Mutating a nanobody against a tautomerase family protein

Target, a tautomerase family protein from Alphaproteobacteria: MPLTSIHIRRGKSPEYHEALMEQVYLSMYEALGTPEGDKFMTITEHEASCFNNSGNHAGIERSDDTVIIQITILAGRSVDQKKALYAALAEKLGKDPGVRKEDIFVSLIECAKEDFSLGNGIAQYA

Starting nanobody, numbered sequentially rather than by an antibody scheme: QVQLQESGGGLVQAGGSLRLSCAASRSNYAILSMNWYRQPPGMQRELVATIDVTDTTKYADSVKGRFTISRDRARNTVYLQMNSLKPEDTGVYYCNAKAADYYDPGPESYWGQGTQVTVSS

Predicted structure:
């Protein structure tokens, strides 16, 4: 755990999808110290009529290439670790697959050890 | 846990330069800061430079302007570039990491074995 949901517009290649998931994983690994190889991610592609990006809200000009990333993380990360995550995402996704920093929207949700099960109907860490 | 390996120490004449490296390996730990300490002969270990998760750096007054700490996140390696070296910079240089387990985030300190730097006059 973490658990990641990535939302984008339809029309990207499988290579683009692979880069998104890999670079989000590497960003969390480096900034949050998530376990090596701990990947639980999905990408959902949306038609134009089912996707918006708030345009230039907060003075940030977004394009149709907006990537919305929602991550459930285990509580206990510091403010500085979260800031490092946002910076790492901007850097790594900017290099591969080439997402502009203005197009990256990230939301974090914190949970406790009792709030997830990795499988087998048990809470492995509670 | 975090394992640290220093390299790059040696003998250098005053006014010269050295670059220290510290490679970190880890399993399920977040590196919160990477730090360089030094222990001059017969003296207590002292902090030289630090770099945190946001790449914010701090330096001891005695090295400010001469030493630069930097990091290569892809290689999990921190560097200390030491320029304009003086005999008083002589000592054993230690890499230190403050790190926390993802599932148990209380921070702990981890230390390398040290690398000798000797600056001849």
């Amino acid at each position: 755990m973490p658990l990641t949901s990535i939302h984008i517009r339809r029309g990207k290649s499988p290579e683009y999808h692979e880069a998104l998931m890999e670079q989000v994983y590497l960003s969390m690994y480096e900034a949050l110290g998530t376990p090596e190889g701990d990947k639980f991610m999905t990408i959902t592609e949306h038609e134009a009529s089912c996707f918006n990006n708030s345009g230039n809200h907060a003075g940030i000009e977004r394009s149709d290439d907006t990537v919305i990333i929602q991550i459930t993380i285990l509580a206990g990360r510091s403010v500085d670790q979260k800031k490092a995550l946002y910076a790492a995402l901007a850097e790594k996704l900017g290099k591969d697959p080439g997402v502009r920093k203005e197009d990256i929207f990230v939301s974090l949700i914190e949970c406790a050890k009792e709030d997830f099960s990795l499988g087998n109907g048990i809470a492995q860490y509670a | 846990q975090v394992q640290l390996q220093e390299s790059g120490g040696g003998l250098v004449q005053a006014g010269g330069s050295l670059r220290l490296s510290c490679a970190a390996s880890r399993s399920n730990y977040a590196i919160l800061s990477m730090n360089w300490y030094r222990q001059p002969p017969g003296m207590q270990r002292e902090l030289v430079a630090t770099i945190d998760v946001t790449d914010t750096t701090k330096y001891a007054d005695s090295v400010k302007g001469r030493f630069t700490i930097s990091r290569d996140r892809a290689r999990n390696t921190v560097y200390l570039q030491m320029n304009s070296l003086k005999p008083e910079d002589t000592g054993v240089y230690y890499c230190n990491a403050k790190a926390a387990d993802y599932y148990d985030p209380g921070p702990e300190s981890y230390w390398g074995q040290g690398t000798q730097v000797t600056v001849s006059s």

All structures and binding effects here are computed estimates that only experiments could confirm.

1. Q: In the binder's CDR3, Tyr102 hydrogen-bonds to the backbone of target Met1 and Leu74, Tyr103 rests against Pro35, Leu74 and Tyr125, and Pro105 grazes Gly76 and Arg77. What does Y102H+Y103F+P105V do? A: It scores far below the starting baseline, with no reliable binding pose. Losing the tyrosine hydroxyls may matter, but the mutations cannot be judged separately.

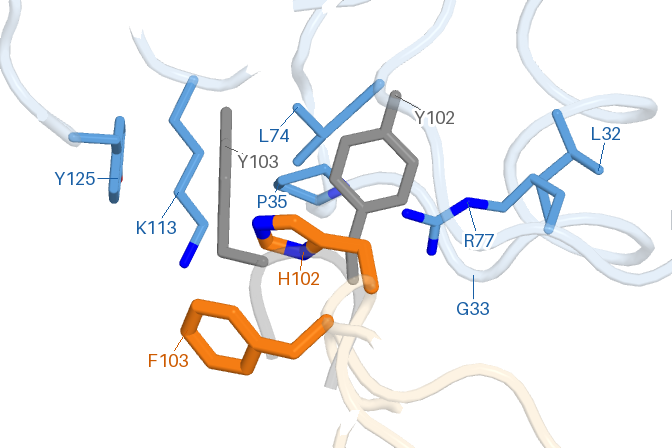
Y102H+Y103F overlaid on the baseline pose near target Pro35 and Leu74, with old side chains gray, new ones orange and target residues blue. These views use one predicted model apiece and draw its polar contacts as dashes; the text counts only contacts that most of the models share.

2. Q: Binder Leu32 meets target Gln81, while Val53 and Thr54 in CDR2 lie against Asp80, with Val53 also reaching Ala84. How does L32M+V53N+T54N fare? A: It is predicted to weaken binding greatly, and its placement is uncertain. Polar asparagines may pack poorly against this target helix.

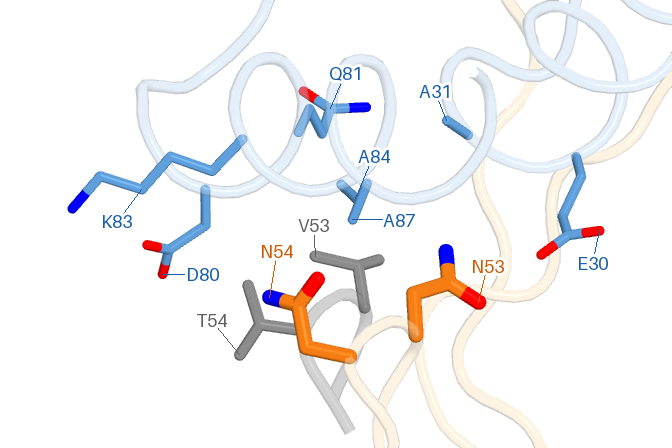
V53N+T54N beside target Asp80, Gln81 and Ala84.

3. Q: Binder Tyr29 brushes target Gly33, binder Leu32 contacts Gln81, and Tyr102 nestles among Pro2, Pro35 and Leu74. What follows from Y29F+L32Y+Y102L? A: The mutant scores far below the baseline and cannot be placed confidently. Leucine at 102 lacks both ring and hydroxyl, a plausible cost.

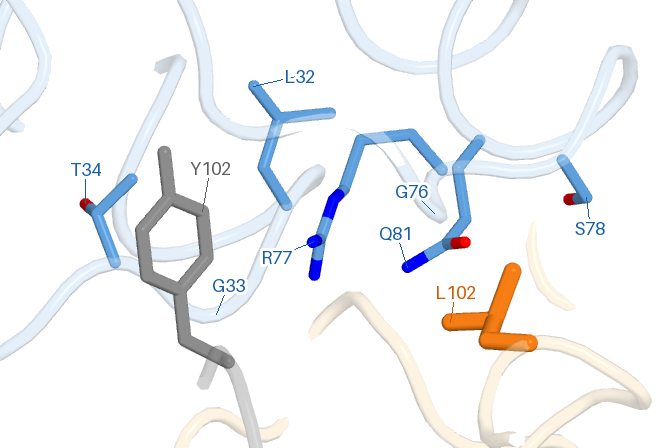
Y102L overlaid on the baseline pose near target Gly33 and Arg77.

4. Q: Y29H+Y102F+P105L removes the hydroxyl that bonds to target Met1 and Leu74, and alters light contacts with Gly33, Gly76 and Arg77. What happens? A: Predicted binding weakens sharply, leaving no dependable pose. A ring alone may not suffice at 102, though the other mutations could be responsible.

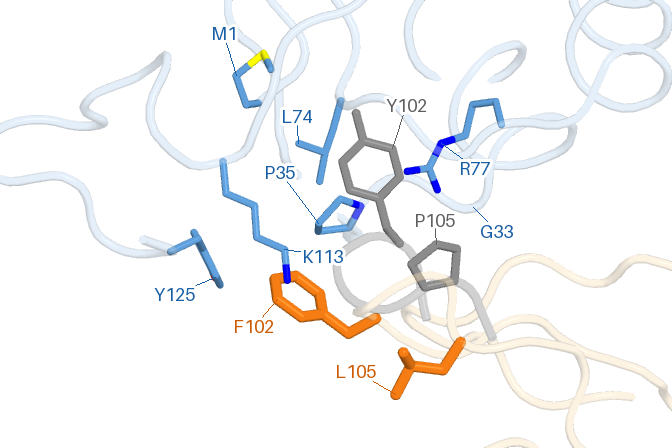
Y102F+P105L overlaid on the baseline pose near target Met1, Leu74 and Arg77.

5. Q: Binder Ala30 skims target Leu32, Gly33 and Gln81, while binder Leu32 and Thr54 meet Gln81 and Asp80 respectively. Where does A30L+L32N+T54I score? A: Far below the baseline. Without a trustworthy pose, contacts cannot explain the drop.

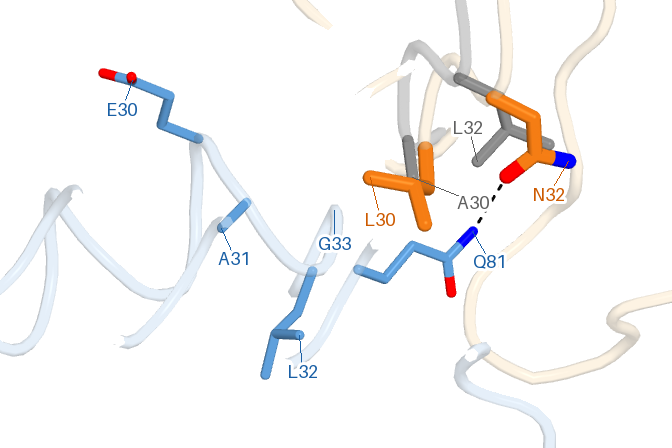
A30L+L32N near target Leu32, Gly33 and Gln81.

6. Q: Binder Asp101 has no steady partner, Tyr103 lies against target Pro35, Leu74 and Tyr125, and Pro105 borders Arg77. What about D101S+Y103R+P105K? A: It is predicted to weaken binding severely, and no clear pose emerges. The added positive charge may be unwelcome near target Arg77 and Lys113.

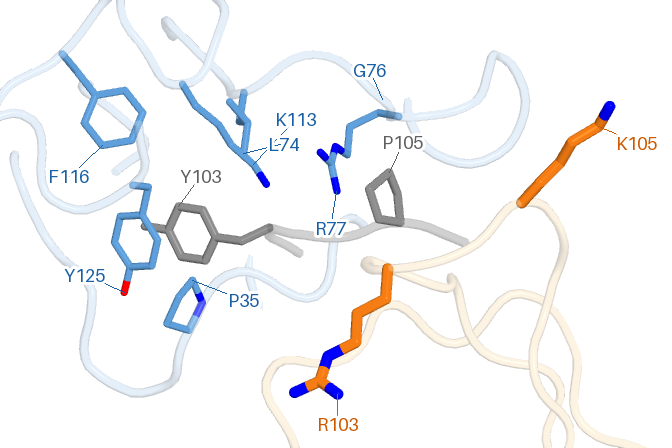
Y103R+P105K overlaid on the baseline pose near target Arg77, Lys113 and Tyr125.

7. Q: Binder Asn28 touches target Pro35, Ala30 grazes Gly33, and Tyr102 bonds to Met1 and Leu74. How does N28Y+A30D+Y102W compare? A: It scores far below the baseline, with its position unresolved. Tryptophan may be too bulky for the tyrosine's site.

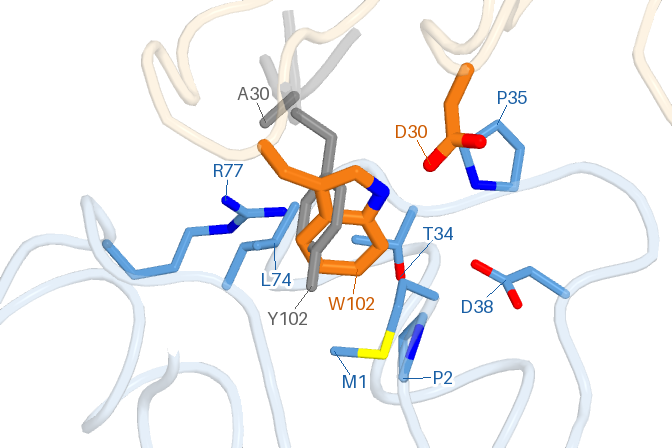
Y102W+A30D with target Met1, Pro35 and Leu74.

8. Q: D101G+Y102A+Y103M replaces an aspartate with no steady contact and both tyrosines adjoining target Pro35 and Leu74. What is expected? A: Much weaker predicted binding. No pose is convincing, plausibly because the aromatic packing is gone and glycine loosens the loop.

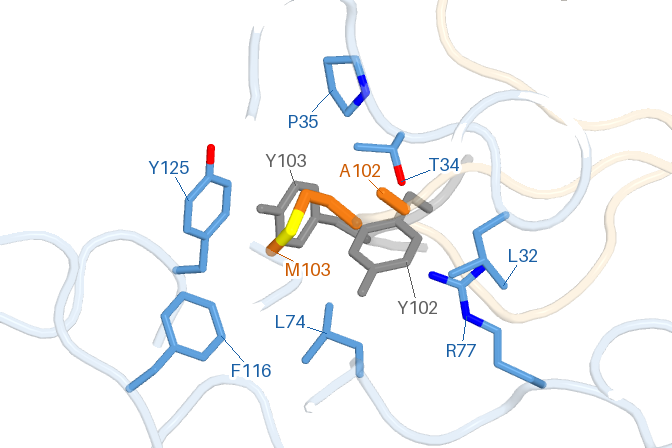
Y102A+Y103M near target Pro35, Leu74 and Tyr125.

9. Q: Binder Val53 contacts target Asp80 and Ala84, Thr54 contacts Asp80, and Ala100 has no stable partner. What does V53I+T54I+A100N do? A: It scores above the baseline and replaces it. Ile53 additionally reaches Gln81, Ile54 reaches Ala84, and Asn100 brushes Gln81. Tyr102 gains target Leu32 but loses its Gly33 packing and Met1 hydrogen bond. The larger nonpolar side chains probably cover the helix better, although T54I also appears in mutant 5 and so guarantees nothing.

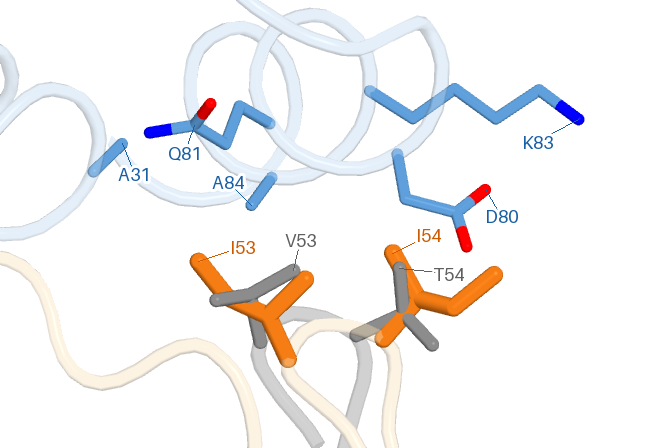
V53I+T54I beside target Asp80, Gln81 and Ala84.

10. Q: Binder Arg26 skims target Tyr29 and Glu30, Ile54 covers Asp80 and Ala84, and Tyr102 bonds to Leu74. How does R26K+I54Y+Y102L fare? A: It scores far below the new baseline and lacks a reliable pose. As in mutant 3, losing Tyr102 is a likely contributor.

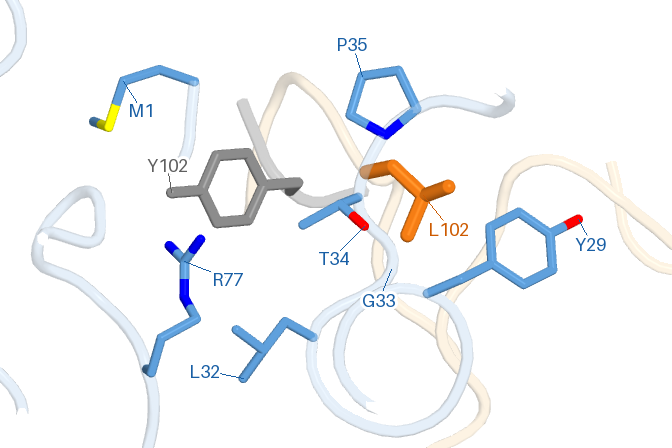
Y102L overlaid on the baseline pose near target Met1, Pro35 and Arg77.

11. Q: Binder Tyr29 and Leu32 border target Gly33 and Gln81 respectively, and Tyr103 now bonds to the Met1 backbone while resting on Pro35, Leu74 and Tyr125. What follows from Y29H+L32F+Y103D? A: Binding is predicted to weaken greatly. The pose is uncertain, but a short, charged aspartate seems ill suited to that largely nonpolar patch.

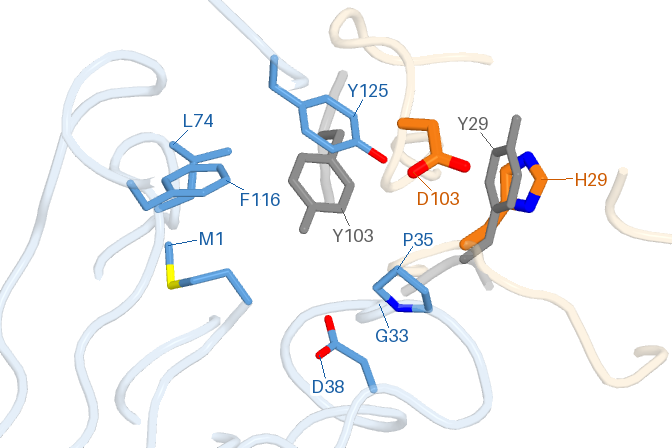
Y103D+Y29H overlaid on the baseline pose near target Gly33, Leu74 and Tyr125.

12. Q: I53V+I54F+Y103F changes both isoleucines against target Asp80 and Ala84 and removes the hydroxyl bonded to Met1. Where does it score? A: Far below the baseline, with no credible placement. Either altered helix packing or the lost hydrogen bond could explain this.

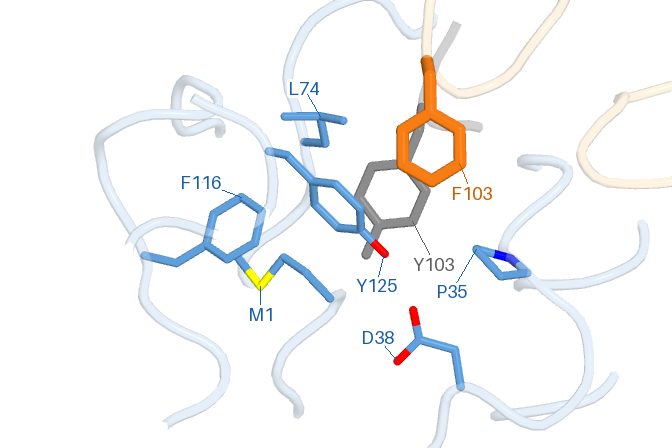
Y103F near target Met1, Pro35 and Tyr125.

13. Q: Binder Asn28 touches target Pro35 and bonds to the Glu36 backbone, binder Tyr29 grazes Gly33, and Lys58 has no lasting contact. What about N28G+Y29N+K58N? A: It is predicted to strengthen binding and becomes the baseline. Gly28 and Asn29 touch the target only lightly, and Asn58 remains unengaged. However, binder Arg26 now lies against target Tyr29 and bonds to its backbone, while binder Arg73 forms a salt bridge with Glu30. Smaller residues may let CDR1 settle differently, making the benefit indirect.

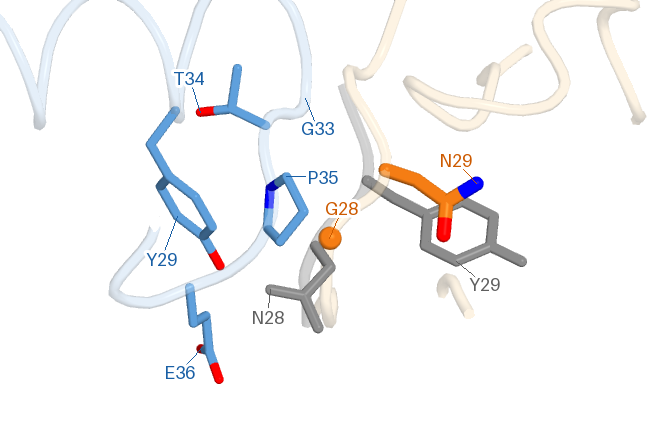
N28G+Y29N near target Tyr29, Gly33, Pro35 and Glu36.

14. Q: Binder Ile53 and Ile54 cover the target helix around Asp80 and Ala84, and Tyr103 meets Met1, Pro35, Leu74, Phe116 and Tyr125. How does I53F+I54L+Y103L compare? A: It scores far below the baseline, without a settled pose. All the replacements are hydrophobic, suggesting that shape or hydrogen bonding also matters.

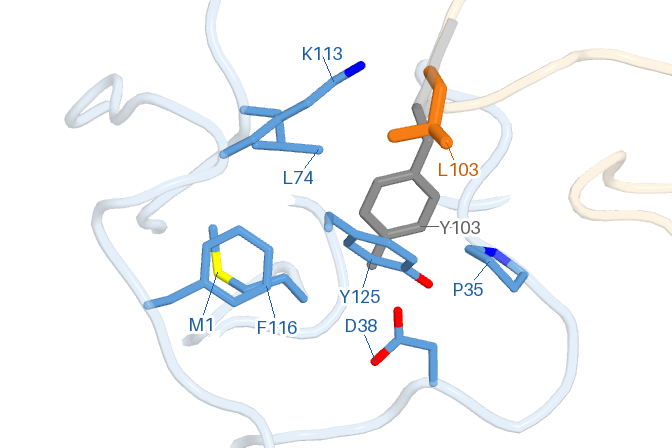
Y103L near target Leu74, Phe116 and Tyr125.

15. Q: Binder Thr57 and Gly106 have no steady target contacts, and Asp101 only brushes target Arg77. What does T57I+D101T+G106D do? A: It scores above the baseline and is carried forward. Ile57 and Asp106 remain unengaged, while Thr101 skims target Leu32, Gly33 and Arg77. The backbones of binder Gly28 and Tyr102 gain hydrogen bonds to target Tyr29 and Gly33 respectively, though Arg26 loses its hold on Tyr29 and Ile53 on Gln81. A subtle shift of the loops may be responsible, but no single mutation can be credited.

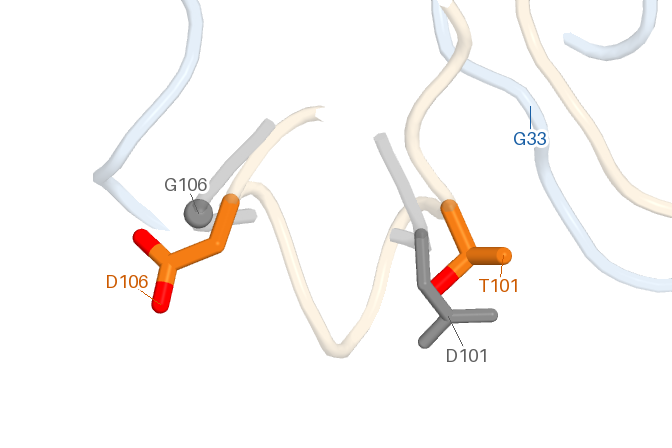
D101T+G106D with target Gly33.

16. Q: Binder Ser27 grazes target Tyr29 and Glu36, while Tyr102 and Tyr103 lie against Leu74 and bond to the Leu74 and Met1 backbones respectively. What happens with S27N+Y102S+Y103R? A: Predicted binding weakens sharply. Asn27 keeps the light contacts, Ser102 makes only backbone hydrogen bonds, to target Leu32 and Arg77, and Arg103 engages only Tyr125. Binder Gly28 also loses its bond. The remaining hydrogen bonds apparently cannot make up for the tyrosines' extensive packing.

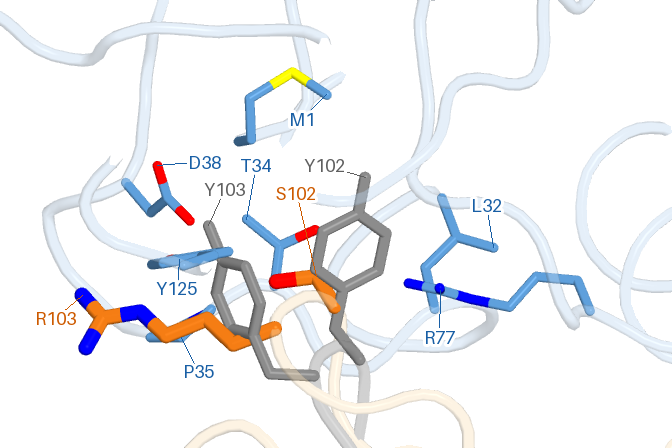
Y102S+Y103R near target Leu32, Arg77 and Tyr125.

17. Q: Binder Thr101 lightly touches target Gly33, next to the tyrosines bonded to Leu74 and Met1. How does T101Y+Y102H+Y103W fare? A: The mutant scores far below the baseline and has no dependable pose. Other aromatic rings probably cannot reproduce tyrosine's fit and hydroxyl position.

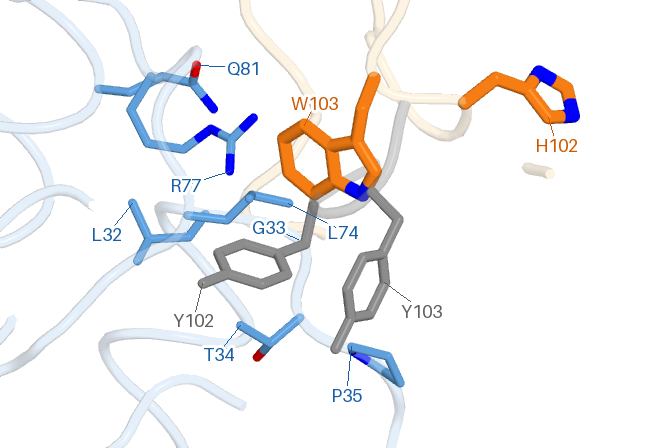
Y102H+Y103W overlaid on the baseline pose near target Pro35, Leu74 and Arg77.

18. Q: Binder Ile53 rests on target Asp80 and Ala84, Thr101 skims Gly33, and Tyr102 sits among Met1, Pro2, Thr34 and Leu74. What follows from I53L+T101I+Y102S? A: It is predicted to weaken binding greatly, with no clear placement. Serine likely leaves the tyrosine's site unfilled, as in mutant 16.

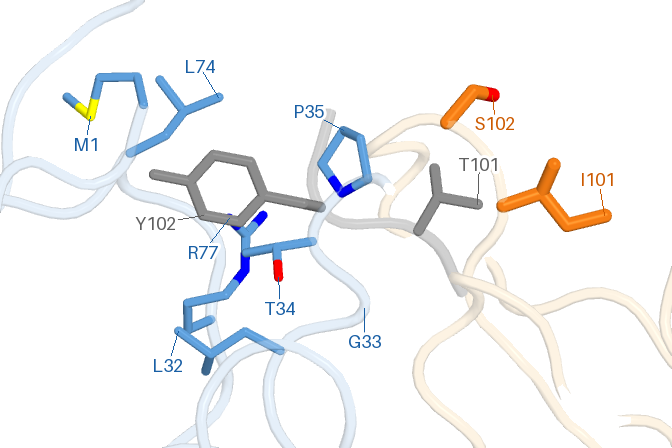
Y102S+T101I near target Met1, Gly33 and Leu74.

The best design is mutant 15, which accumulates V53I+T54I+A100N, N28G+Y29N+K58N and T57I+D101T+G106D. It scores far above the start, and its interface is predicted with moderate confidence.

Final sequence: QVQLQESGGGLVQAGGSLRLSCAASRSGNAILSMNWYRQPPGMQRELVATIDIIDTINYADSVKGRFTISRDRARNTVYLQMNSLKPEDTGVYYCNAKANTYYDPDPESYWGQGTQVTVSS

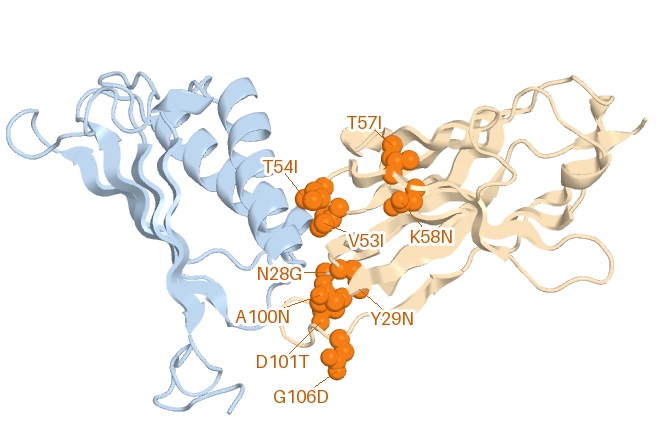
The final complex, with the target pale blue, the binder pale orange and side chains that differ from the start as orange spheres.

The predictions favor tyrosine at binder positions 102 and 103. Tyr102 fits among target Met1, Pro2, Leu32, Thr34, Leu74 and Arg77, and Tyr103 covers Pro35, Leu74 and Tyr125. Their hydroxyls bond to the target backbone, while their own backbones bond to Gly33, Arg77 and Lys113. Isoleucines at 53 and 54 appear to suit the target helix from Asp80 to Ala84, where binder Leu32 contacts Gln81 and Asn100 hydrogen-bonds to it. In CDR1, the favored design has a small Gly28 bonded to target Tyr29 and a long Arg26 reaching Glu30.

The predictions argue against replacing either tyrosine, even with another aromatic residue, against asparagine, leucine or aromatics at 53 and 54, and against disturbing binder Leu32 or Pro105. Because every mutant combines several mutations, these preferences remain inferences, with the most evidence behind keeping the tyrosines.